Researcher: What surface does this minibinder cover on its target, a DNA-binding MarR family transcriptional regulator from Actinomycetes?

The target sequence is MGDEPGEAEWLAAVERAIVTARRSMSRRALARLAERRPGPGRRARRDEGQGAVGDAAFAVLDAVEAAERAGTPASVSSLAAALDVDQPRASKLVAGAVEAGLVRRQADQADGRRAFLVRTRAGRTLTERVHRFRQSVFSAAMEDWTPRERAEFARLLTRFVDSLAELSADAPSDPGVTSRERRRPTPGPPDGSAGR

The starting binder, 81 residues long, is SSKKEIFELGKKMKKKLLKEEKKGTSVEEIEKMATDFLEKLKEKFKDEEDDEDVNKAYQKVEVKLYNEVDEYEEEQKKKKQ

A model of the two together, with the target as the first chain:
């Protein structure tokens, strides 16, 4: 069996990679990358990744798109949660996106007292442009990877993200809910029993 | 200036879209007209693609033209009823 990296080593590597990737994926960081790299479709550079729309307005667009894909209503309160900001700040960000013509309010047909947020055609077009830009950066980063390596990376990264989402959904919300945790003999105790 | 020219060309294009809408041109064709114009506009000013003011002017024209397409689409949906 030869020497393999310890579990702590590959966990630390994954942690560092995720932290670095998160920092590199900001629109400002991606715009700086685009400025320094010639690539296919040079028009996919700064103005497609940044344009006249600031980081704040695009954050709103991303969150509204995510809600649209999930089939859930986007509201100021749900965007506050998604953007990790308080509601007054979320409200200001939304107002800016609406004024810019990228988002509009639509009445909720099931509940006329609520309105939800949708992207305008301009908002969808801008979002698609930024997706193409981001994917061009990803493609360049994996340029010398084999097709198999790219497919495996996509599969494993998706599996990892899905696992994180599942853990968040199962996490106890308060300390007082631990009593049900003891009913699972395999994964319950943290004391090293073979909970695999 | 290039910024002023972008706004003037955008204004002329919006008038052209409104004229075509009165003829009953489909939403799909109106959107294609807007998209084709925006591509030509970007190509015309490609040497200034790194100029932030030029980029902002382009973005504003883009929003205005696509907002017109959205309004036309909504009008056509109401006529269906």
């Amino acid at each position: 069996m030869g020497d393999e990296p310890g579990e702590a080593e590959w966990l630390a590597a994954v942690e560092r990679a995720i932290v670095t990737a998160r920092r590199s994926m900001s629109r400002r960081a991606l715009a700086r990358l685009a400025e320094r790299r010639p690539g296919p479709g040079r028009r996919a550079r700064r103005d497609e990744g940044q344009g006249a729309v600031g980081d704040a307005a695009f954050a709103v667009l991303d969150a509204v798109e995510a809600a649209e894909r999930a089939g859930t209503p986007a509201s100021v309160s749900s965007l506050a949660a998604a953007l990790d900001v308080d509601q007054p700040r979320a409200s200001k960000l939304v107002a800016g996106a609406v004024e810019a013509g990228l988002v509009r309010r639509q009445a909720d047909q099931a509940d006329g007292r609520r309105a939800f947020l949708v992207r305008t055609r301009a908002g969808r077009t801008l979002t698609e442009r930024v997706h193409r830009f981001r994917q061009s950066v990803f493609s360049a980063a994996m340029e010398d990877w084999t097709p198999r390596e790219r497919a495996e990376f996509a599969r494993l990264l998706t599996r990892f993200v899905d696992s994180l989402a599942e853990l968040s959904a199962d996490a106890p919300s308060d300390p007082g809910v631990t009593s049900r945790e003891r009913r699972r003999p395999t994964p319950g105790p943290p004391d090293g029993s073979a909970g695999r | 200036s290039s910024k002023k020219e972008i706004f003037e060309l955008g204004k002329k294009m919006k008038k052209k879209l409104l004229k075509e809408e009165k003829k009953g041109t489909s939403v799909e064709e109106i959107e294609k007209m807007a998209t084709d114009f925006l591509e030509k506009l970007k190509e015309k000013f490609k040497d200034e693609e790194d100029d932030e003011d030029v980029n902002k002017a382009y973005q504003k024209v883009e929003v205005k033209l696509y907002n017109e397409v959205d309004e036309y689409e909504e009008e056509q949906k109401k006529k269906k009823q």

Modeller: It covers a mostly helical patch where arginines lie alongside small and nonpolar residues, and it does so mainly with its third helix. Every structure and effect discussed here is a prediction, with no binding measurements behind it.

Researcher: Binder Val69, on that helix, rests against target Arg121. What does valine 69 to threonine do?

Modeller: Predicted binding is much weaker, so the starting sequence remains the working design. The mutant has no reliable placement on the target. Threonine is about valine's size, so the trouble may be a hydroxyl where a methyl suits the arginine's hydrocarbon stem.

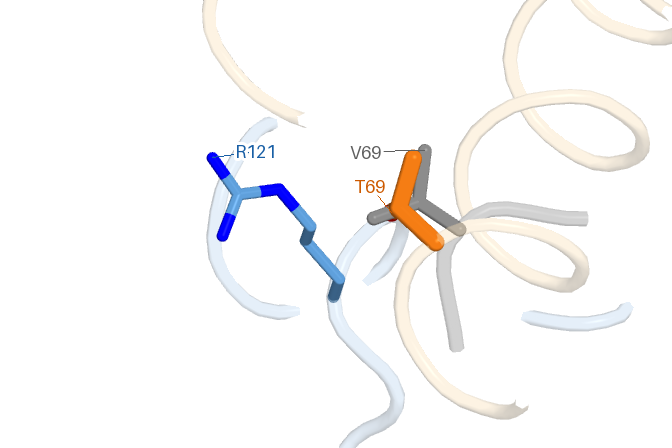
Binder valine 69 to threonine beside target Arg121, with the old side chain gray, the new one orange and the target blue. Dashes in these pictures mark polar contacts in a single prediction; the description keeps to bonds found in a majority of the models.

Researcher: Binder Asp70 and Glu73 form salt bridges with target Arg121, and Asp70 also packs against it and hydrogen-bonds to its backbone. What about aspartate 70 to leucine with glutamate 73 to arginine?

Modeller: The pair is computed to be highly unfavorable and is dropped. No trustworthy complex emerges. Removing acids and adding a positive charge near an arginine plausibly turns attraction into repulsion, though the mutations' effects cannot be separated.

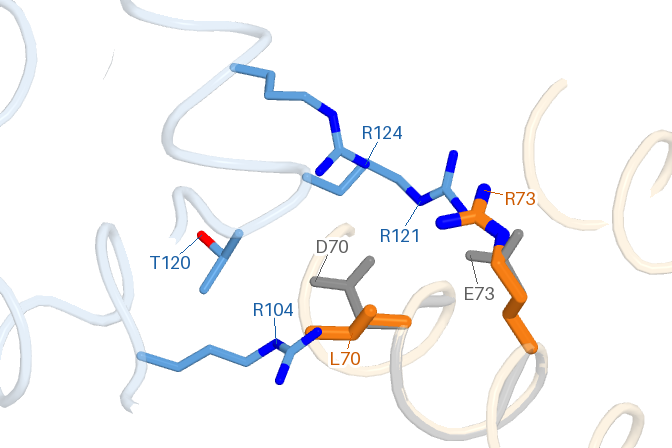
Binder aspartate 70 to leucine and glutamate 73 to arginine, overlaid on the earlier pose near target Arg104, Thr120, Arg121 and Arg124.

Researcher: Also on the third helix, Gln59 touches target Ala52, while Lys80 has no lasting contact. How does glutamine 59 to phenylalanine fare with lysine 80 to alanine?

Modeller: Predicted binding is stronger, and both enter the working design. Phe59 keeps target Ala52 and also reaches Val53, Leu102 and Leu126, while binder Ala80 stays out of the interface. An aromatic ring covering this nonpolar patch is the likely reason, although neither mutation appears alone.

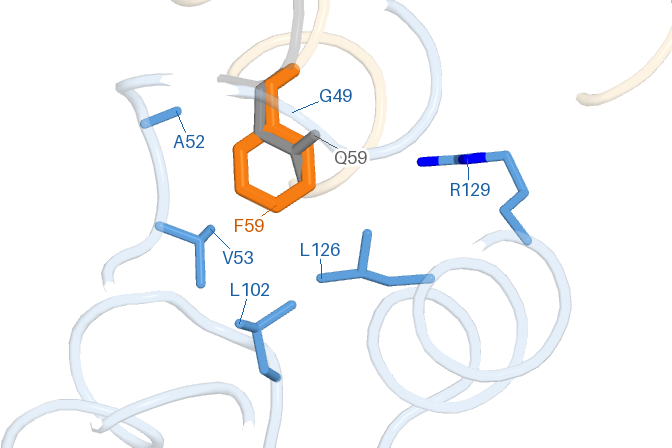
Binder glutamine 59 to phenylalanine among target Gly49, Ala52, Val53, Leu102, Leu126 and Arg129.

Researcher: The neighboring binder residue, Tyr58, has no consistent partner on the target. What comes of tyrosine 58 to leucine?

Modeller: It is expected to enhance affinity and is carried forward. Leu58 has no consistent partner either, so the contacts do not explain the gain.

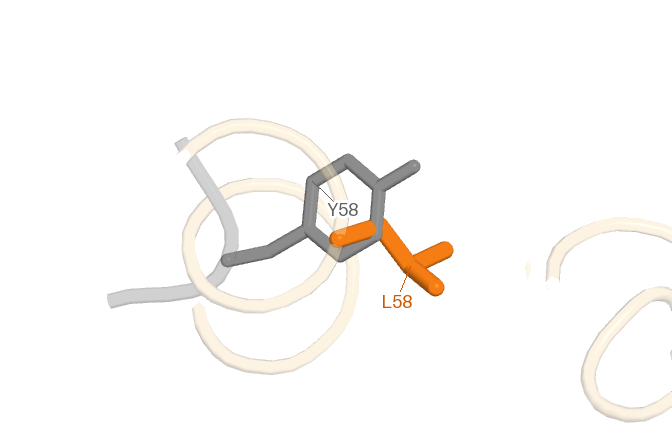
Binder tyrosine 58 to leucine, with no target residue near enough to draw.

Researcher: Val27, on the binder's second helix, grazes target Arg121, the salt-bridge partner of Glu73. What of valine 27 to glutamine plus glutamate 73 to methionine?

Modeller: By the model, this mutant is far less likely to bind than the working design, and its position is uncertain. Losing the Glu73 charge may be responsible, but Gln27 could contribute.

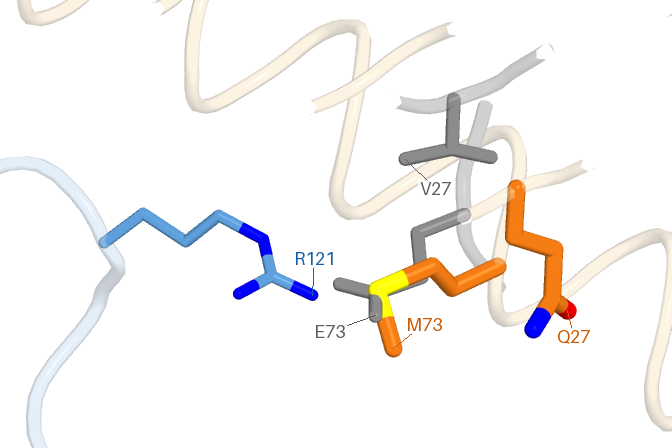
Binder valine 27 to glutamine and glutamate 73 to methionine near target Arg121.

Researcher: Glu31, also on the second helix, packs and pairs charges with target Arg121. Asp50, in a binder loop, now pairs with target Arg42. How about glutamate 31 to methionine and aspartate 50 to leucine?

Modeller: Together they are expected to reduce affinity sharply, so neither stays. The binder finds no dependable orientation. Neutral side chains cannot keep those salt bridges, though which loss matters more is unclear.

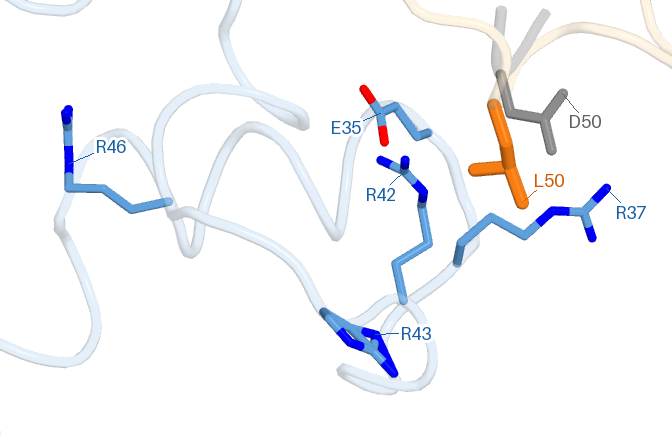
Binder aspartate 50 to leucine with target Glu35, Arg37, Arg42, Arg43 and Arg46.

Researcher: Back on the third helix, Glu62 forms a salt bridge with target Arg129. What follows from glutamate 62 to lysine?

Modeller: Predicted binding is far weaker, and the glutamate stays. There is no credible complex to inspect, but the reversal presumably sets one positive charge against another.

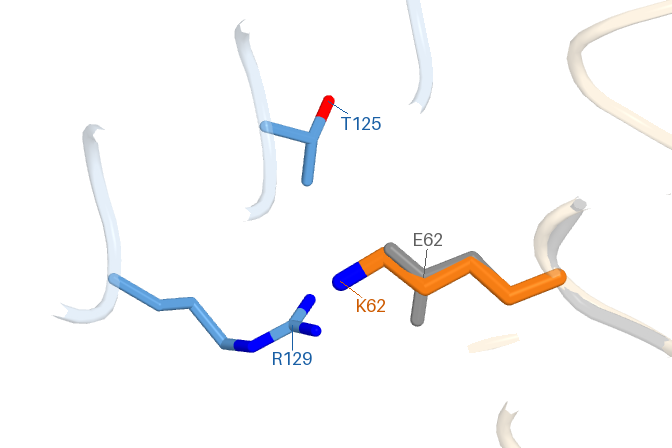
Binder glutamate 62 to lysine, superimposed on the earlier pose beside target Thr125 and Arg129.

Researcher: Binder Tyr66 lies against target Arg121, Ala122 and Thr125, while Glu71, on the same helix, makes no regular contact. And tyrosine 66 to leucine with glutamate 71 to aspartate?

Modeller: This is computed to be favorable and becomes the working design. Leu66 keeps target Arg121 and Ala122 but not Thr125, and Asp71 remains unengaged. Elsewhere, binder Asn67 gains a hydrogen bond to the backbone of target Gly101, and binder Phe59 loses target Leu102. The smaller leucine may let the helix settle differently, but the credit belongs to the pair.

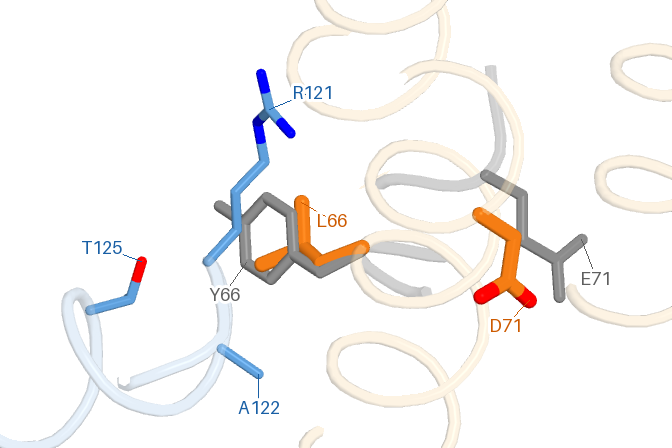
Binder tyrosine 66 to leucine and glutamate 71 to aspartate, with target Arg121, Ala122 and Thr125.

Researcher: Binder Asp70 still holds both the side chain and backbone of target Arg121. What does aspartate 70 to tyrosine do alone?

Modeller: It is expected to reduce affinity greatly and is discarded. The binding geometry is unresolved. A short acid can accept a backbone hydrogen bond while pairing with the charge, a job that a bulky neutral ring probably cannot do.

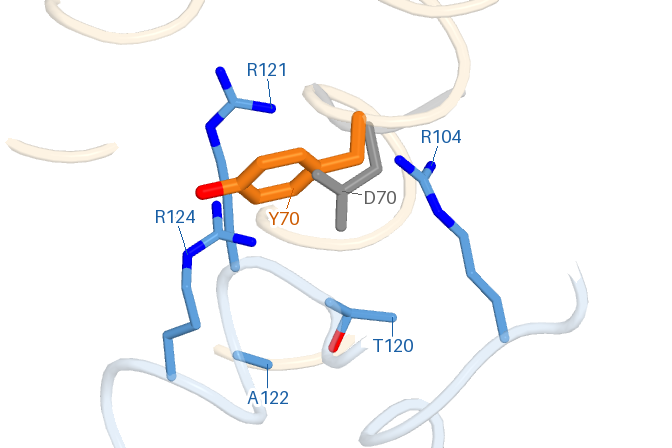
Binder aspartate 70 to tyrosine, placed on the earlier pose near target Arg104, Thr120, Arg121, Ala122 and Arg124.

Researcher: And glutamate 62 to serine, at the binder's salt bridge to target Arg129?

Modeller: That mutant is much less likely to bind, by the model. Ser62 makes no lasting contact, and the bond from binder Asn67 to target Gly101 disappears. Since a neutral residue also does badly, the lysine result probably reflects lost attraction as well as any repulsion.

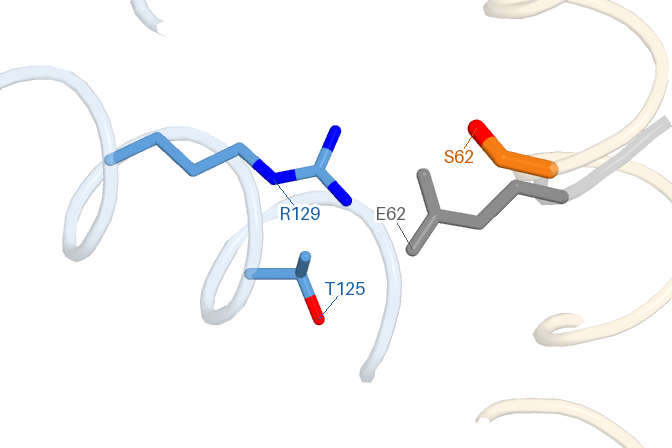
Binder glutamate 62 to serine beside target Thr125 and Arg129.

Researcher: Val63, midway along the binder's third helix, nestles against target Gly101 and Ala122. What if valine 63 to methionine accompanies aspartate 70 to leucine, opposite target Arg121?

Modeller: The combination is computed to be very unfavorable, with no convincing docked arrangement. Losing Asp70 could be enough, judging from the tyrosine mutant, so this says little about methionine at 63.

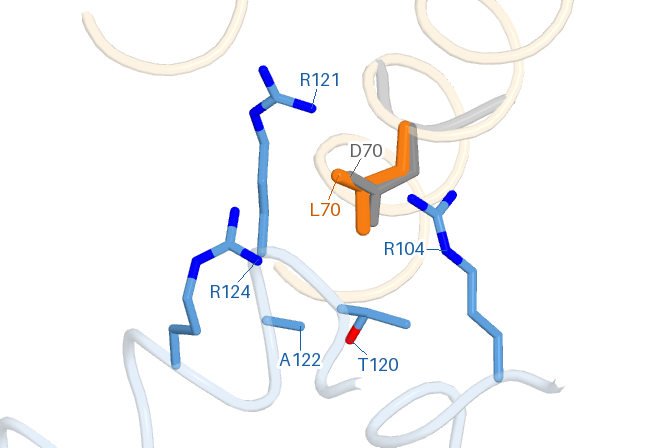
Binder aspartate 70 to leucine, overlaid on the earlier pose among target Arg104, Thr120, Arg121, Ala122 and Arg124.

Researcher: Binder Glu31 pairs with target Arg121, and binder Leu66 touches that arginine and Ala122. How does glutamate 31 to methionine do with leucine 66 to aspartate?

Modeller: Predicted binding is much weaker, leaving the working design as it is. The mutant cannot be placed with confidence. A new acid near Arg121 apparently does not make up for the lost one, perhaps because burying a charge at 66 is costly, but neither mutation is isolated.

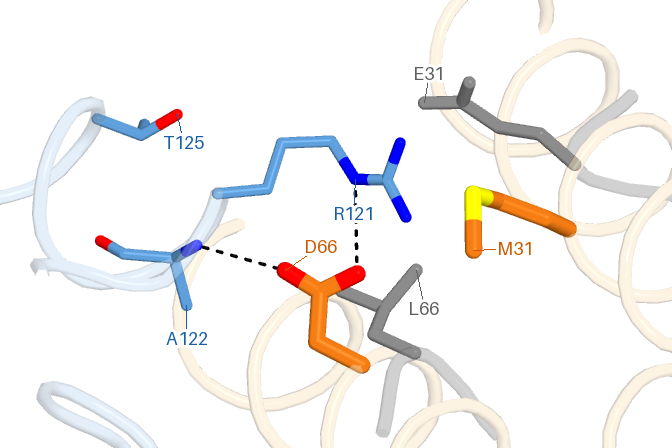
Binder leucine 66 to aspartate and glutamate 31 to methionine near target Arg121, Ala122 and Thr125.

Researcher: Lys56, early in the third helix, leans on target Ala52, while the binder's terminal Gln81 has no settled contact. What about lysine 56 to asparagine with glutamine 81 to threonine?

Modeller: Predicted binding is about the same, and neither is adopted. Asn56 still touches Ala52 and adds a hydrogen bond to its backbone, while Thr81 stays free. The new bond may merely replace one to water.

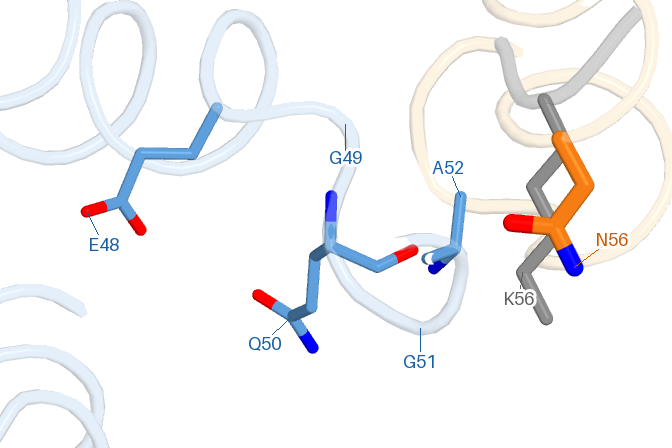
Binder lysine 56 to asparagine beside the target stretch from Glu48 to Ala52.

Researcher: Binder Glu31 and Glu62 pair with target Arg121 and Arg129, respectively. What happens with glutamate 31 to arginine and glutamate 62 to isoleucine?

Modeller: They are expected to reduce affinity steeply, and both glutamates remain. No well-defined complex results. This fits the other replacements of Glu62; Arg31 may add repulsion, but its share is unknown.

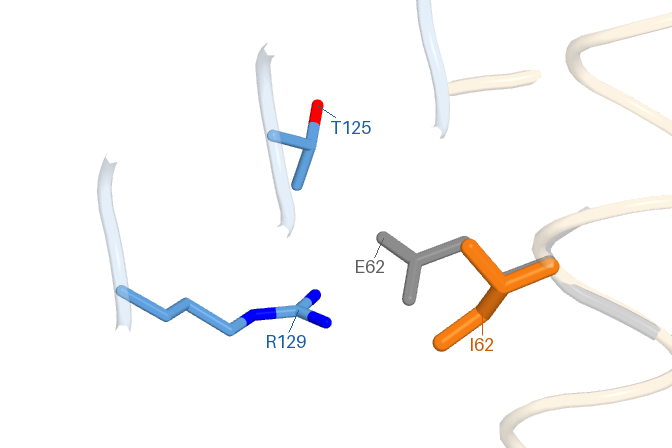
Binder glutamate 62 to isoleucine, set on the earlier pose by target Thr125 and Arg129.

Researcher: Glu74, late in the binder's third helix, has no persistent target contact. What does glutamate 74 to aspartate bring?

Modeller: Expected affinity is essentially unchanged, so Glu74 stays. Asp74 forms a salt bridge with target Arg104, possibly too exposed to water to add much.

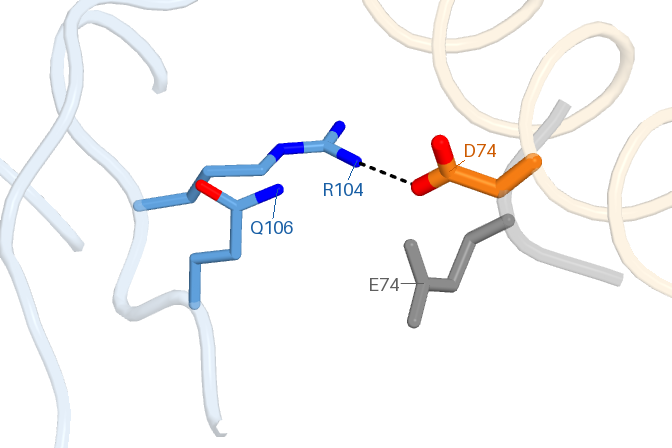
Binder glutamate 74 to aspartate near target Arg104 and Gln106.

Researcher: Which design is best overall?

Modeller: The one combining tyrosine 58 to leucine, glutamine 59 to phenylalanine, tyrosine 66 to leucine, glutamate 71 to aspartate and lysine 80 to alanine. Its predicted binding is far stronger than the starting binder's, and its interface is modelled with confidence.

Its sequence is SSKKEIFELGKKMKKKLLKEEKKGTSVEEIEKMATDFLEKLKEKFKDEEDDEDVNKALFKVEVKLLNEVDDYEEEQKKKAQ

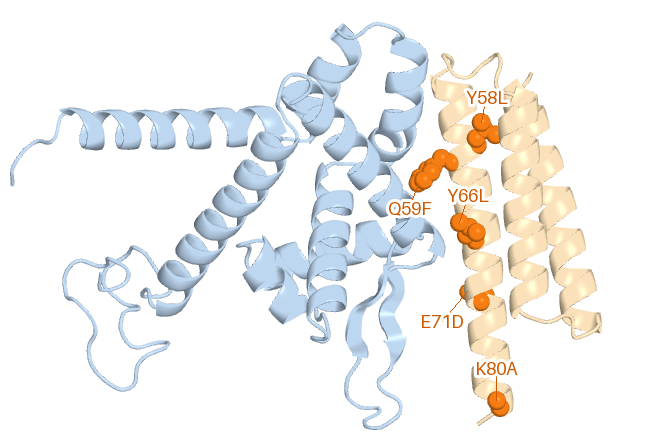
The whole final complex, with the target pale blue, the binder pale orange and side chains that differ from the start as orange spheres.

Researcher: So what does this target want from a binder?

Modeller: The predictions favor acids facing target Arg121 and Arg129. Single mutations support binder Asp70 and Glu62 in those roles, while the evidence for Glu31 and Glu73 comes only from paired mutations.

They also favor nonpolar packing: binder Phe59 against target Gly49, Ala52, Val53 and Leu126, binder Leu66 against target Arg121 and Ala122, and binder Val69 beside that same arginine. Phe59 and Leu66 each arrive with a companion mutation, so their benefit is inferred. Binder Val63 and Asn67 hold the area around target Gly101, and leucine is preferred to tyrosine at binder position 58 despite lacking a steady contact.

Extra polar contacts from binder positions 56 and 74 bring no clear predicted gain. The changes to avoid are neutralizing or reversing the arginine-facing acids, putting a polar group at 69 and, less certainly, placing a charge at 66.